# Notes on Designing a Minibinder for a YbjN Domain-Containing Protein

The most distinctive residue of this site is a tryptophan, held out on a loop at the edge of a β-sheet. Around it lie a greasy strip of strand residues and several loops rich in aspartate and glutamate. A binder here has to cover oily surface and answer negative charge at the same time. The target is a YbjN domain-containing protein from an Acidimicrobiaceae bacterium, and the binder is a minibinder of 87 residues.

Everything below was computed, not measured: both the structures and the verdicts on binding come from a model's scoring of the interface.

Target sequence: MSNLFSVEKKVGKFLGGRWKASEGEEDHSWIVDYEGVDLYFRVREIEWFTDEWDSIVVVEISSIILFDAPCSDALFEHIARTNGDSLFGAIFATSSSWSERVGFCDVILNHRLMGNHLNPDELNLAIVAIGVVIDEFRKEYYESFGGIPVNDVDIFGDEDENES

Starting binder sequence: MRRRRRRERDEGEWEDLLRLIVYFKKIQFLIYKSGIPLDELKDEGEEVFKAYDEGDLEGLAEAIKDFVEAYREKHGSKIDFDRLRRR

Structure prediction before any mutation:
Amino acid sequence: MSNLFSVEKKVGKFLGGRWKASEGEEDHSWIVDYEGVDLYFRVREIEWFTDEWDSIVVVEISSIILFDAPCSDALFEHIARTNGDSLFGAIFATSSSWSERVGFCDVILNHRLMGNHLNPDELNLAIVAIGVVIDEFRKEYYESFGGIPVNDVDIFGDEDENES
Amino acid sequence: MRRRRRRERDEGEWEDLLRLIVYFKKIQFLIYKSGIPLDELKDEGEEVFKAYDEGDLEGLAEAIKDFVEAYREKHGSKIDFDRLRRR
């Protein structure tokens, strides 16, 4: 029992009511602002490599941790270790072809929930948990790997510590 | 040894450059989420980063505008990019 329309309606009502989401640019998408962190939602059908499940619907939650960090073994190792301990979401680095600067990566978090049996409490927990960890990851990854921060607060928030 | 930087103009110009490049990267992310390959806009994206690397604030703004216009010409999307600048 998969129904893209049914899941979209349920997710849209919940995000619009509880989280005051704005509609995204594409069908079945929304943007939630959790305390300055943009969370991008999309409801979509996915294909399995078998036909056993005719209509699988997922709710995808995405957020950006860091832009244009140098692609390095240290960054990739850090991402792998973070993912090993993560309860919510998976972090990945984009390919350098996404960045117009060769050798640079964007760092993204994605989380997926099954829409077919979506529990609204599960969605609410995911939003809060992801929103909290994104804020922590943005500081951690920028401090460790440089790049272009998603917001500029951390760049100027350290002025009291820059007394040299 | 090291001269303390003045915070007034230099920080404001650097801050504005950072805000614009972040705005641009958010635009690219939204285009990515829409399923459109970014390599169709590679030349336009390179001009944005060229202006950013040169510290050319006015040129950066123009390059981002050109990127958005090229995107819209090819794909017709009406993404509201002004929403991204407020964040």

The tryptophan is the target's Trp98. In the starting design it was covered by Tyr32 and Leu38 of the binder. The binder's first helix carried most of the interface: Phe29 sat on the target's Tyr40, Ile64 and Ile108, while Lys25 lay on Phe67 and paired with Asp68 and Asp106. The second helix added a salt bridge from Asp53 to the target's Arg101. Each step below was compared with the baseline, meaning the best design up to that point.

## 1. Val22→Phe, Ser34→Lys, Tyr52→Glu

Two of these mutations fell on helix 1 and one on helix 2. In the baseline, Val22 packed against the target's Val150, and Ser34 rested on Glu26. Tyr52 had no steady partner on the target.

The triple mutant was predicted to be strongly deleterious, so the baseline stayed as it was. The model could not place the variant reliably, which leaves no new contacts to read. One possible reason is size, since phenylalanine is much bulkier than the valine it replaced against Val150. The three changes were not separated, however, and that remains a guess.

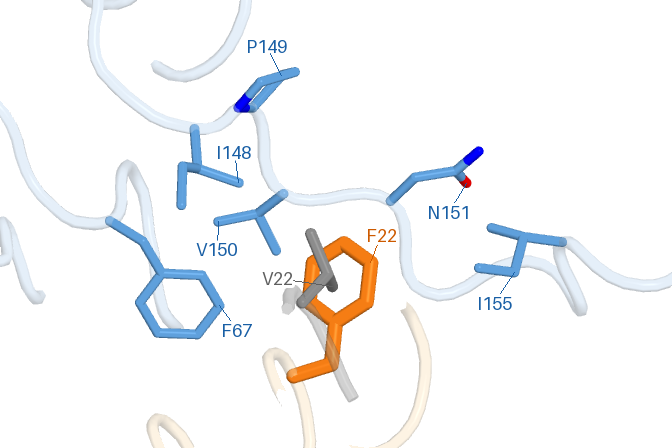
Close-up of Val22→Phe, with the old side chain in gray, the new one in orange and the target's Phe67, Ile148, Pro149, Val150, Asn151 and Ile155 in blue. The close-ups each come from a single predicted structure, whose polar contacts are dashed; a bond that most other predictions lack is treated as absent in the text.

## 2. Lys25→Glu, Lys33→Ser, Leu38→Asp

Lys25, on helix 1, packed on the target's Phe67 and formed salt bridges with Asp68 and Asp106. Lys33, further along the same helix, hydrogen-bonded to Ser62, and its backbone did the same with Arg42. Leu38, in the loop that follows, covered Trp98.

Together the mutations were predicted to destabilize the complex severely, and none was kept. Again there was no dependable pose to inspect. Charge offers a likely explanation at position 25, where glutamate would face two target aspartates, but the shares of the other two changes cannot be told apart from it.

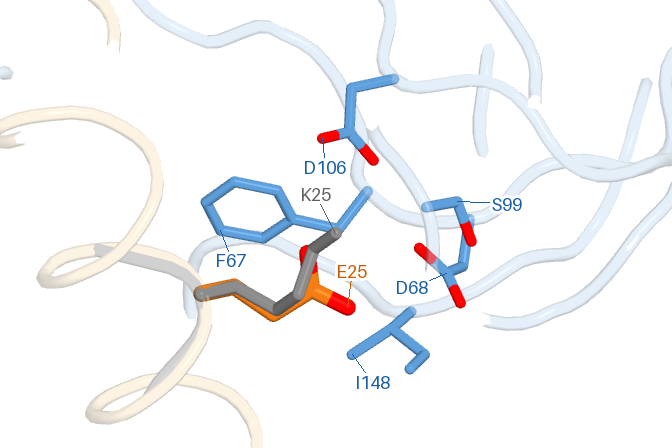
Close-up of Lys25→Glu, the variant laid onto the earlier design's pose, with the target's Phe67, Asp68, Ser99, Asp106 and Ile148.

## 3. Glu15→Lys

This single mutation reversed a charge on helix 1. Glu15 had been lying against the target's Phe156.

The predicted effect was neutral, and the baseline was retained. Lys15 still packed on Phe156, while the contact between the binder's Val22 and the target's Val150 dropped out. Both glutamate and lysine have a carbon chain that can rest on an aromatic ring, which probably explains why so little changed.

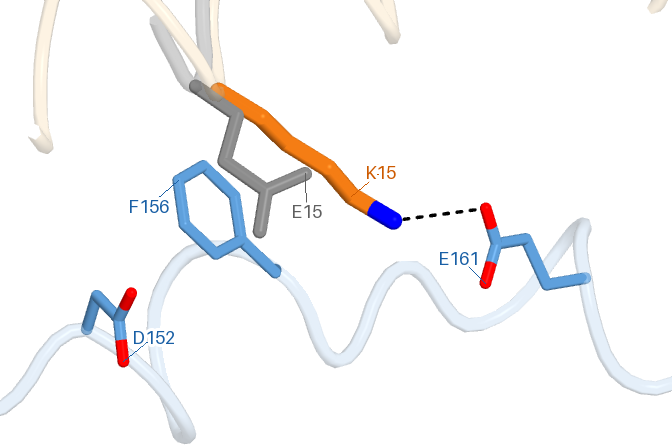
Close-up of Glu15→Lys, with the target's Asp152, Phe156 and Glu161.

## 4. Tyr32→Phe, Leu38→Met

Both mutations concerned the target's Trp98. Tyr32 approached it from helix 1 and Leu38 from the following loop, and each packed on the indole ring.

The pair came out level with the baseline in the prediction, so neither was carried forward. Phe32 and Met38 both kept their hold on Trp98. The swaps were conservative, trading one aromatic for another and one flexible hydrophobic for another, and the surface offered to the tryptophan was probably much the same.

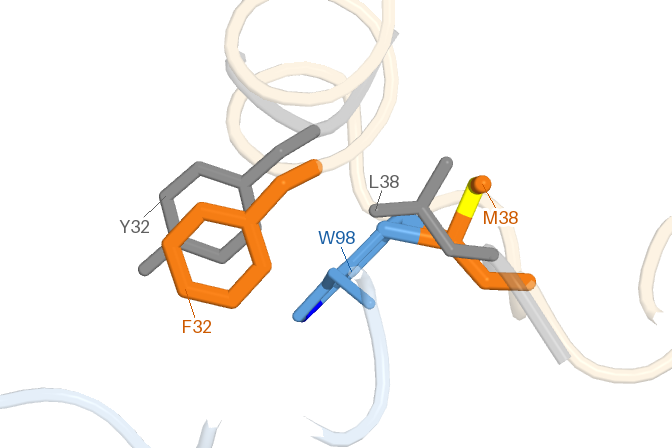
Close-up of Tyr32→Phe and Leu38→Met, with the target's Trp98.

## 5. Tyr52→Gln, Lys78→Asn

Tyr52 sits on helix 2 and Lys78 in the loop near the binder's C-terminal end. Neither had a steady contact with the target.

Even so, the double mutant was predicted to diminish binding, and the baseline stood. The variant had no reliable pose, and the contacts of the old residues do not explain the loss. The step is a reminder that residues without a visible partner can still matter to the prediction.

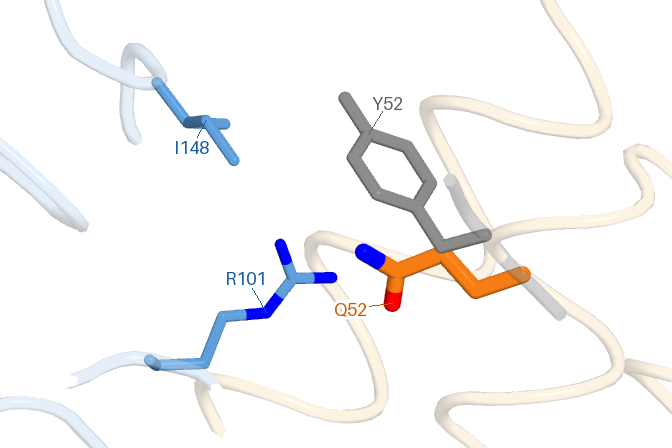
Close-up of Tyr52→Gln, with the target's Arg101 and Ile148.

## 6. Glu15→Arg, Phe49→Tyr, Arg83→Asp

Glu15 packed on the target's Phe156. Phe49, on helix 2, lay against Glu100 and Arg101. Arg83, in the C-terminal loop, hydrogen-bonded to the backbone of Glu23.

This combination came out ahead in the prediction, and all three mutations entered the baseline. Arg15 kept Phe156 and added a salt bridge with Asp152. Tyr49 held Glu100 and Arg101, and gained both packing and a hydrogen bond with Asp68. Asp83 had no steady contact, and Val22 lost its touch on Val150. The new polar contacts at positions 15 and 49 probably helped, though the credit cannot be divided.

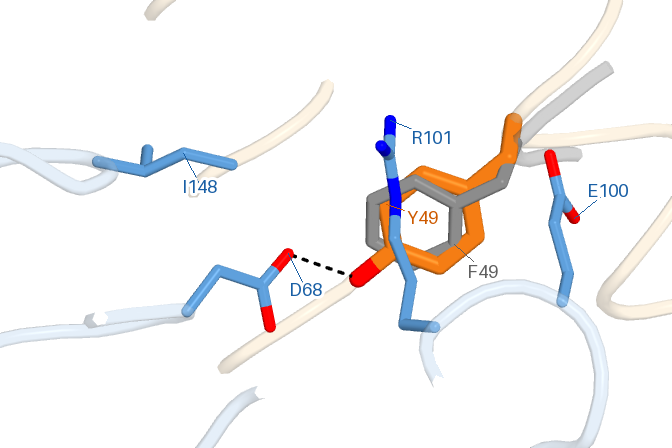
Close-up of Phe49→Tyr, with the target's Asp68, Glu100, Arg101 and Ile148.

## 7. Lys33→Phe, Ile79→Lys

By now Lys33 made a salt bridge with the target's Glu60 as well as a hydrogen bond to Ser62, with its backbone bonded to Arg42. Ile79, in the C-terminal loop, packed on Glu25.

The two mutations were predicted to boost binding, and both were adopted. Phe33 spread over Tyr40, Phe41, Arg42 and Ser62 while the backbone bond to Arg42 survived. Lys79 made only light contact with Glu23, Gly24 and Glu25. Elsewhere Val22 regained Val150, Arg19 packed on Asp152, and Asp83 formed a hydrogen bond to Ser22. A plausible reason is that a large aromatic side chain suits the surface around Tyr40 and Phe41 better than a charged one, although the change at 79 came along with it.

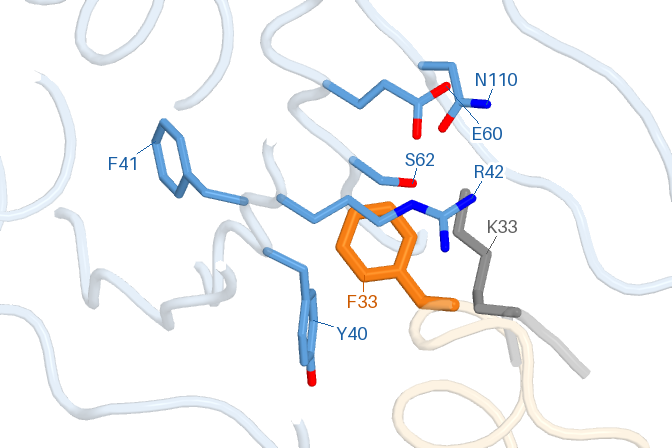
Close-up of Lys33→Phe, with the target's Tyr40, Phe41, Arg42, Glu60, Ser62 and Asn110.

## 8. Phe33→Leu, Ile36→Glu, Ser77→Pro

Phe33 had the broad contacts just described. Ile36, in the loop after helix 1, grazed Glu25 and Glu26, and Ser77 hydrogen-bonded to Glu25.

The triple mutant was predicted to be deleterious, and the baseline held. Leu33 kept only the backbone bond to Arg42, Glu36 came close to the like-charged Glu26, and Pro77 touched nothing steadily. The binder also shifted on the target: Lys79 gained a salt bridge with Glu26, while Leu30 lost its packing on Ile31. The smaller side chain at 33 and the added negative charge at 36 are both reasonable suspects.

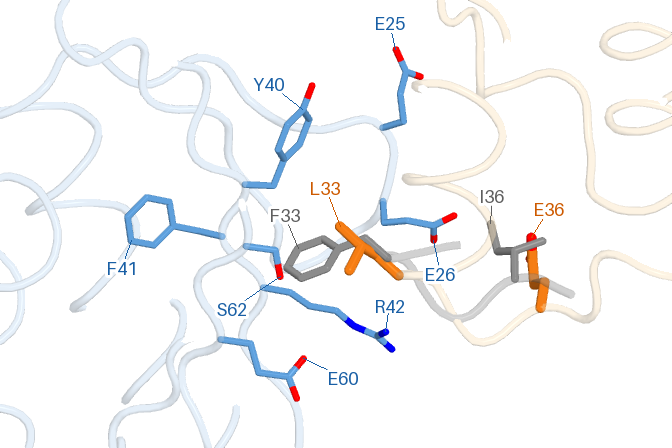
Close-up of Phe33→Leu and Ile36→Glu, with the target's Glu25, Glu26, Tyr40, Phe41, Arg42, Glu60 and Ser62.

## 9. Lys26→Leu

Lys26, on helix 1, did two jobs: it formed a salt bridge with the target's Asp38 and packed on Phe67.

Replacing it alone had a strongly negative predicted effect, and lysine stayed. No trustworthy pose was returned for the variant. Leucine carries no charge and cannot pair with Asp38, which is the likely reason for the loss.

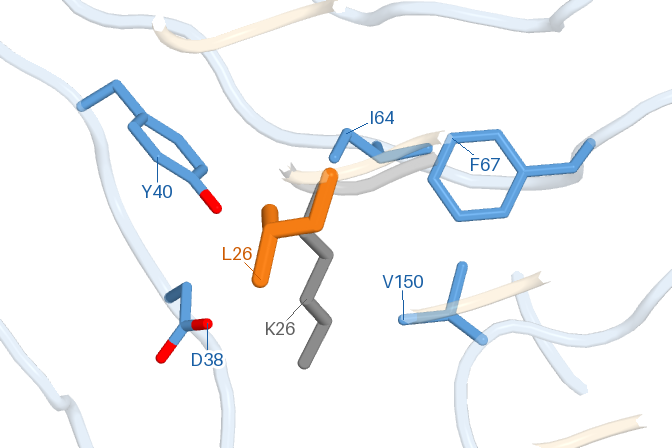
Close-up of Lys26→Leu, the variant laid onto the earlier design's pose, with the target's Asp38, Tyr40, Ile64, Phe67 and Val150.

## 10. Asp53→Gln

Asp53, on helix 2, formed a salt bridge with the target's Arg101.

The mutation came out behind in the prediction, and aspartate was kept. Gln53 had no steady partner, and Tyr49 lost both its hydrogen bond to Asp68 and its packing there. Glutamine is neutral, so the charge pairing with Arg101 was gone, and that probably accounts for at least part of the decline.

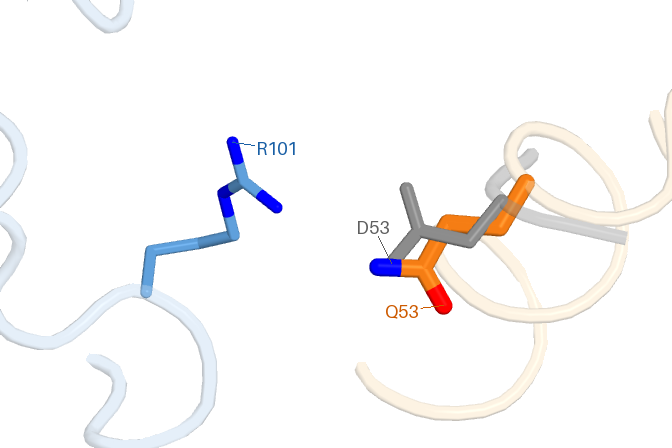
Close-up of Asp53→Gln, with the target's Arg101.

## 11. Lys25→His, Leu30→Phe

Lys25 still packed on the target's Phe67 and paired with Asp68 and Asp106. Leu30, also on helix 1, sat on Ile31 and Tyr40.

This pair was predicted to destabilize the complex by a large margin, and neither mutation was kept. His25 stayed on Phe67 but lost both salt bridges. Phe30 held its old partners and reached Gly24 and Glu25 too, while Tyr49 let go of Asp68 and Glu100. The missing charge pairs at 25 are the likelier cause, but Phe30 cannot be cleared on this evidence.

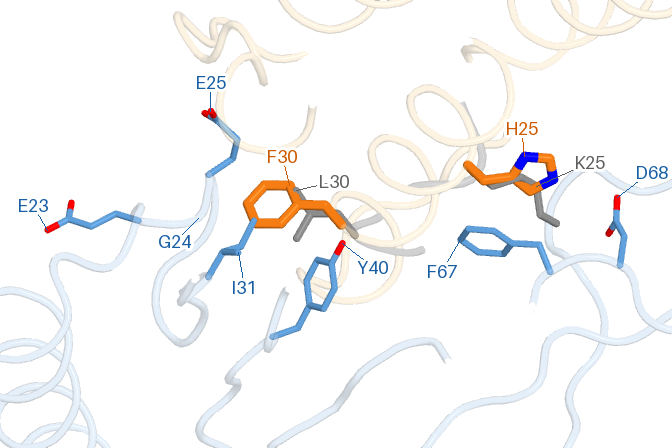
Close-up of Lys25→His and Leu30→Phe, with the target's Glu23, Gly24, Glu25, Ile31, Tyr40, Phe67 and Asp68.

## 12. Arg15→Glu, Lys79→Ile, Asp83→Arg

These mutations returned three positions to their starting residues. In the current baseline Arg15 packed on the target's Phe156, Lys79 lightly touched Glu23, Gly24 and Glu25, and Asp83 hydrogen-bonded to Ser22.

The triple reversal was predicted to diminish binding, and the baseline was unchanged. Glu15 had no steady contact, Ile79 packed on Glu25, and Arg83 packed on Ser22 without the hydrogen bond. Losing a positive charge at 79, beside target glutamates, may have contributed, but the three effects are not separable.

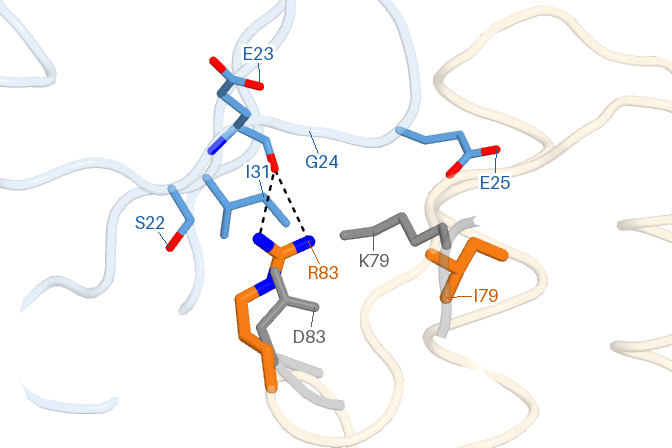
Close-up of Lys79→Ile and Asp83→Arg, with the target's Ser22, Glu23, Gly24, Glu25 and Ile31.

## 13. Lys25→Arg

This single mutation kept the positive charge that Lys25 presented to the target's Asp68 and Asp106, next to Phe67.

It was predicted to be beneficial, and Arg25 joined the baseline. The new residue kept all three partners. Tyr32 regained packing on Trp98 and Ile36 on Glu25, while Tyr52 lost a contact with Ile148. Arginine's larger charged group may serve the two aspartates better, though the contact list alone does not show why it improved on lysine.

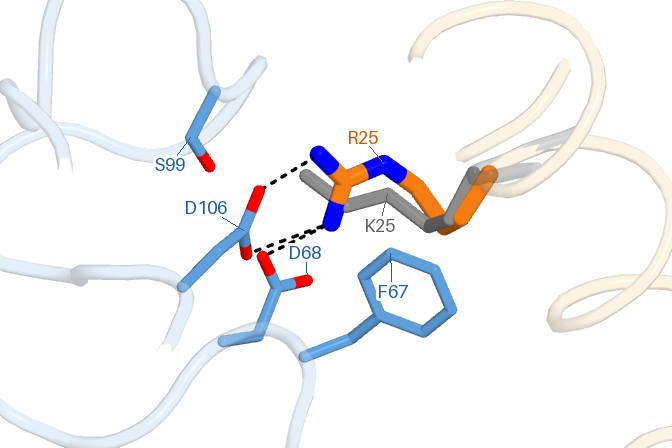
Close-up of Lys25→Arg, with the target's Phe67, Asp68, Ser99 and Asp106.

## 14. Tyr32→Val, Glu46→Ile, Arg87→Gln

Tyr32 packed on the target's Trp98. Glu46, on helix 2, lay close to Glu100, a residue of the same charge. Arg87, at the C-terminus, had no steady contact.

The predicted effect was positive, and all three mutations were taken into the baseline. Val32 no longer touched Trp98, Ile46 packed on Glu100, and Gln87 remained without a partner. Leu30 gained Gly24, and Leu84 gained Ile31. Relief of the repulsion at position 46 is a likely contributor, but the step does not isolate it.

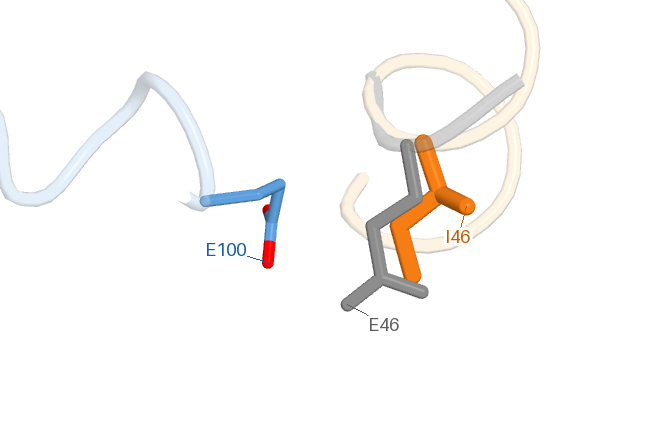
Close-up of Glu46→Ile, with the target's Glu100.

## 15. Lys26→Tyr, Phe33→Leu

Lys26 again paired with the target's Asp38 and packed on it and on Phe67. Phe33 covered Tyr40, Phe41, Arg42 and Ser62, with its backbone bonded to Arg42.

The double mutant fell far behind in the prediction, and the baseline was kept. Tyr26 packed on Tyr40, Ile64, Phe67 and Val150, but the salt bridge was gone. Leu33 retained only the backbone bond, and the pose shifted. The lost charge pair at 26 is a probable cause, with the smaller side chain at 33 a possible second one.

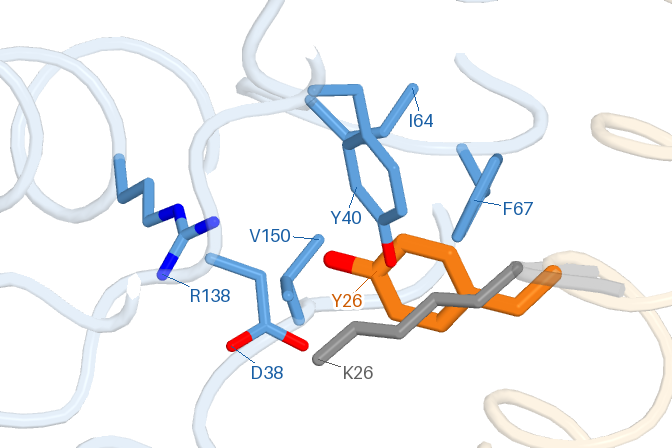
Close-up of Lys26→Tyr, with the target's Asp38, Tyr40, Ile64, Phe67, Arg138 and Val150.

## The best design

The best design was the baseline reached at step 14. It carried Arg15, Arg25, Val32, Phe33, Ile46, Tyr49, Lys79, Asp83 and Gln87, and was predicted to bind far better than the starting design.

Final binder sequence: MRRRRRRERDEGEWRDLLRLIVYFRKIQFLIVFSGIPLDELKDEGIEVYKAYDEGDLEGLAEAIKDFVEAYREKHGSKKDFDDLRRQ

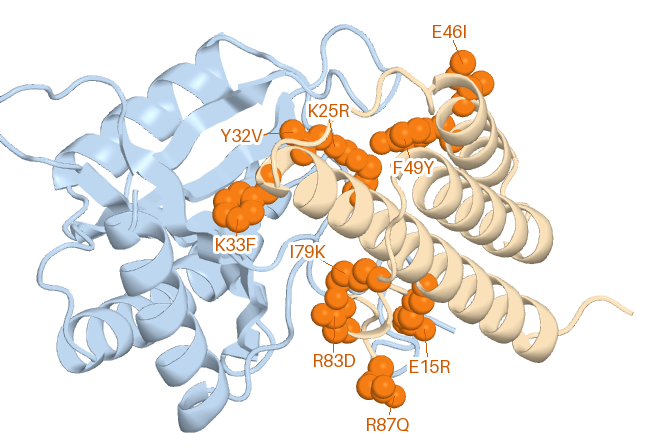
The whole final complex, with the target in pale blue, the binder in pale orange and the side chains that differ from the start as orange spheres.

## What this target wants from a binder

The predictions favor a first helix that combines positive charge with hydrophobic surface. Position 25 needs a full positive charge for the target's Asp68 and Asp106: arginine surpassed lysine on its own, while the variants with histidine and glutamate did badly in company. Position 26 calls for lysine opposite Asp38. Leucine alone was costly there, and tyrosine fared no better in a pair, despite its wide packing.

Position 33 appears to want a large aromatic over Tyr40 and Phe41, since both sets containing leucine lost ground, though never with leucine alone. Phe29 and Leu30 complete the greasy strip in the final model. Phe29 was never varied, and Phe30 was tried only beside a harmful-looking partner.

On the second helix, the predictions favor an acid at 53 for Arg101. Tyrosine at 49 and a hydrophobic residue at 46, near Glu100, look favorable but were tested only in groups. Trp98 tolerated changes among its neighbors, and in the final model Gln28 and Leu38 cover it.

What to avoid, on this evidence, is negative charge facing the target's acidic loops and the loss of an existing salt bridge. Lysine at 79 fits that picture, but Asp83, which bonds to Ser22, shows that the rule has exceptions. Position 15 accepted lysine without a change, so the value of arginine there remains unsettled.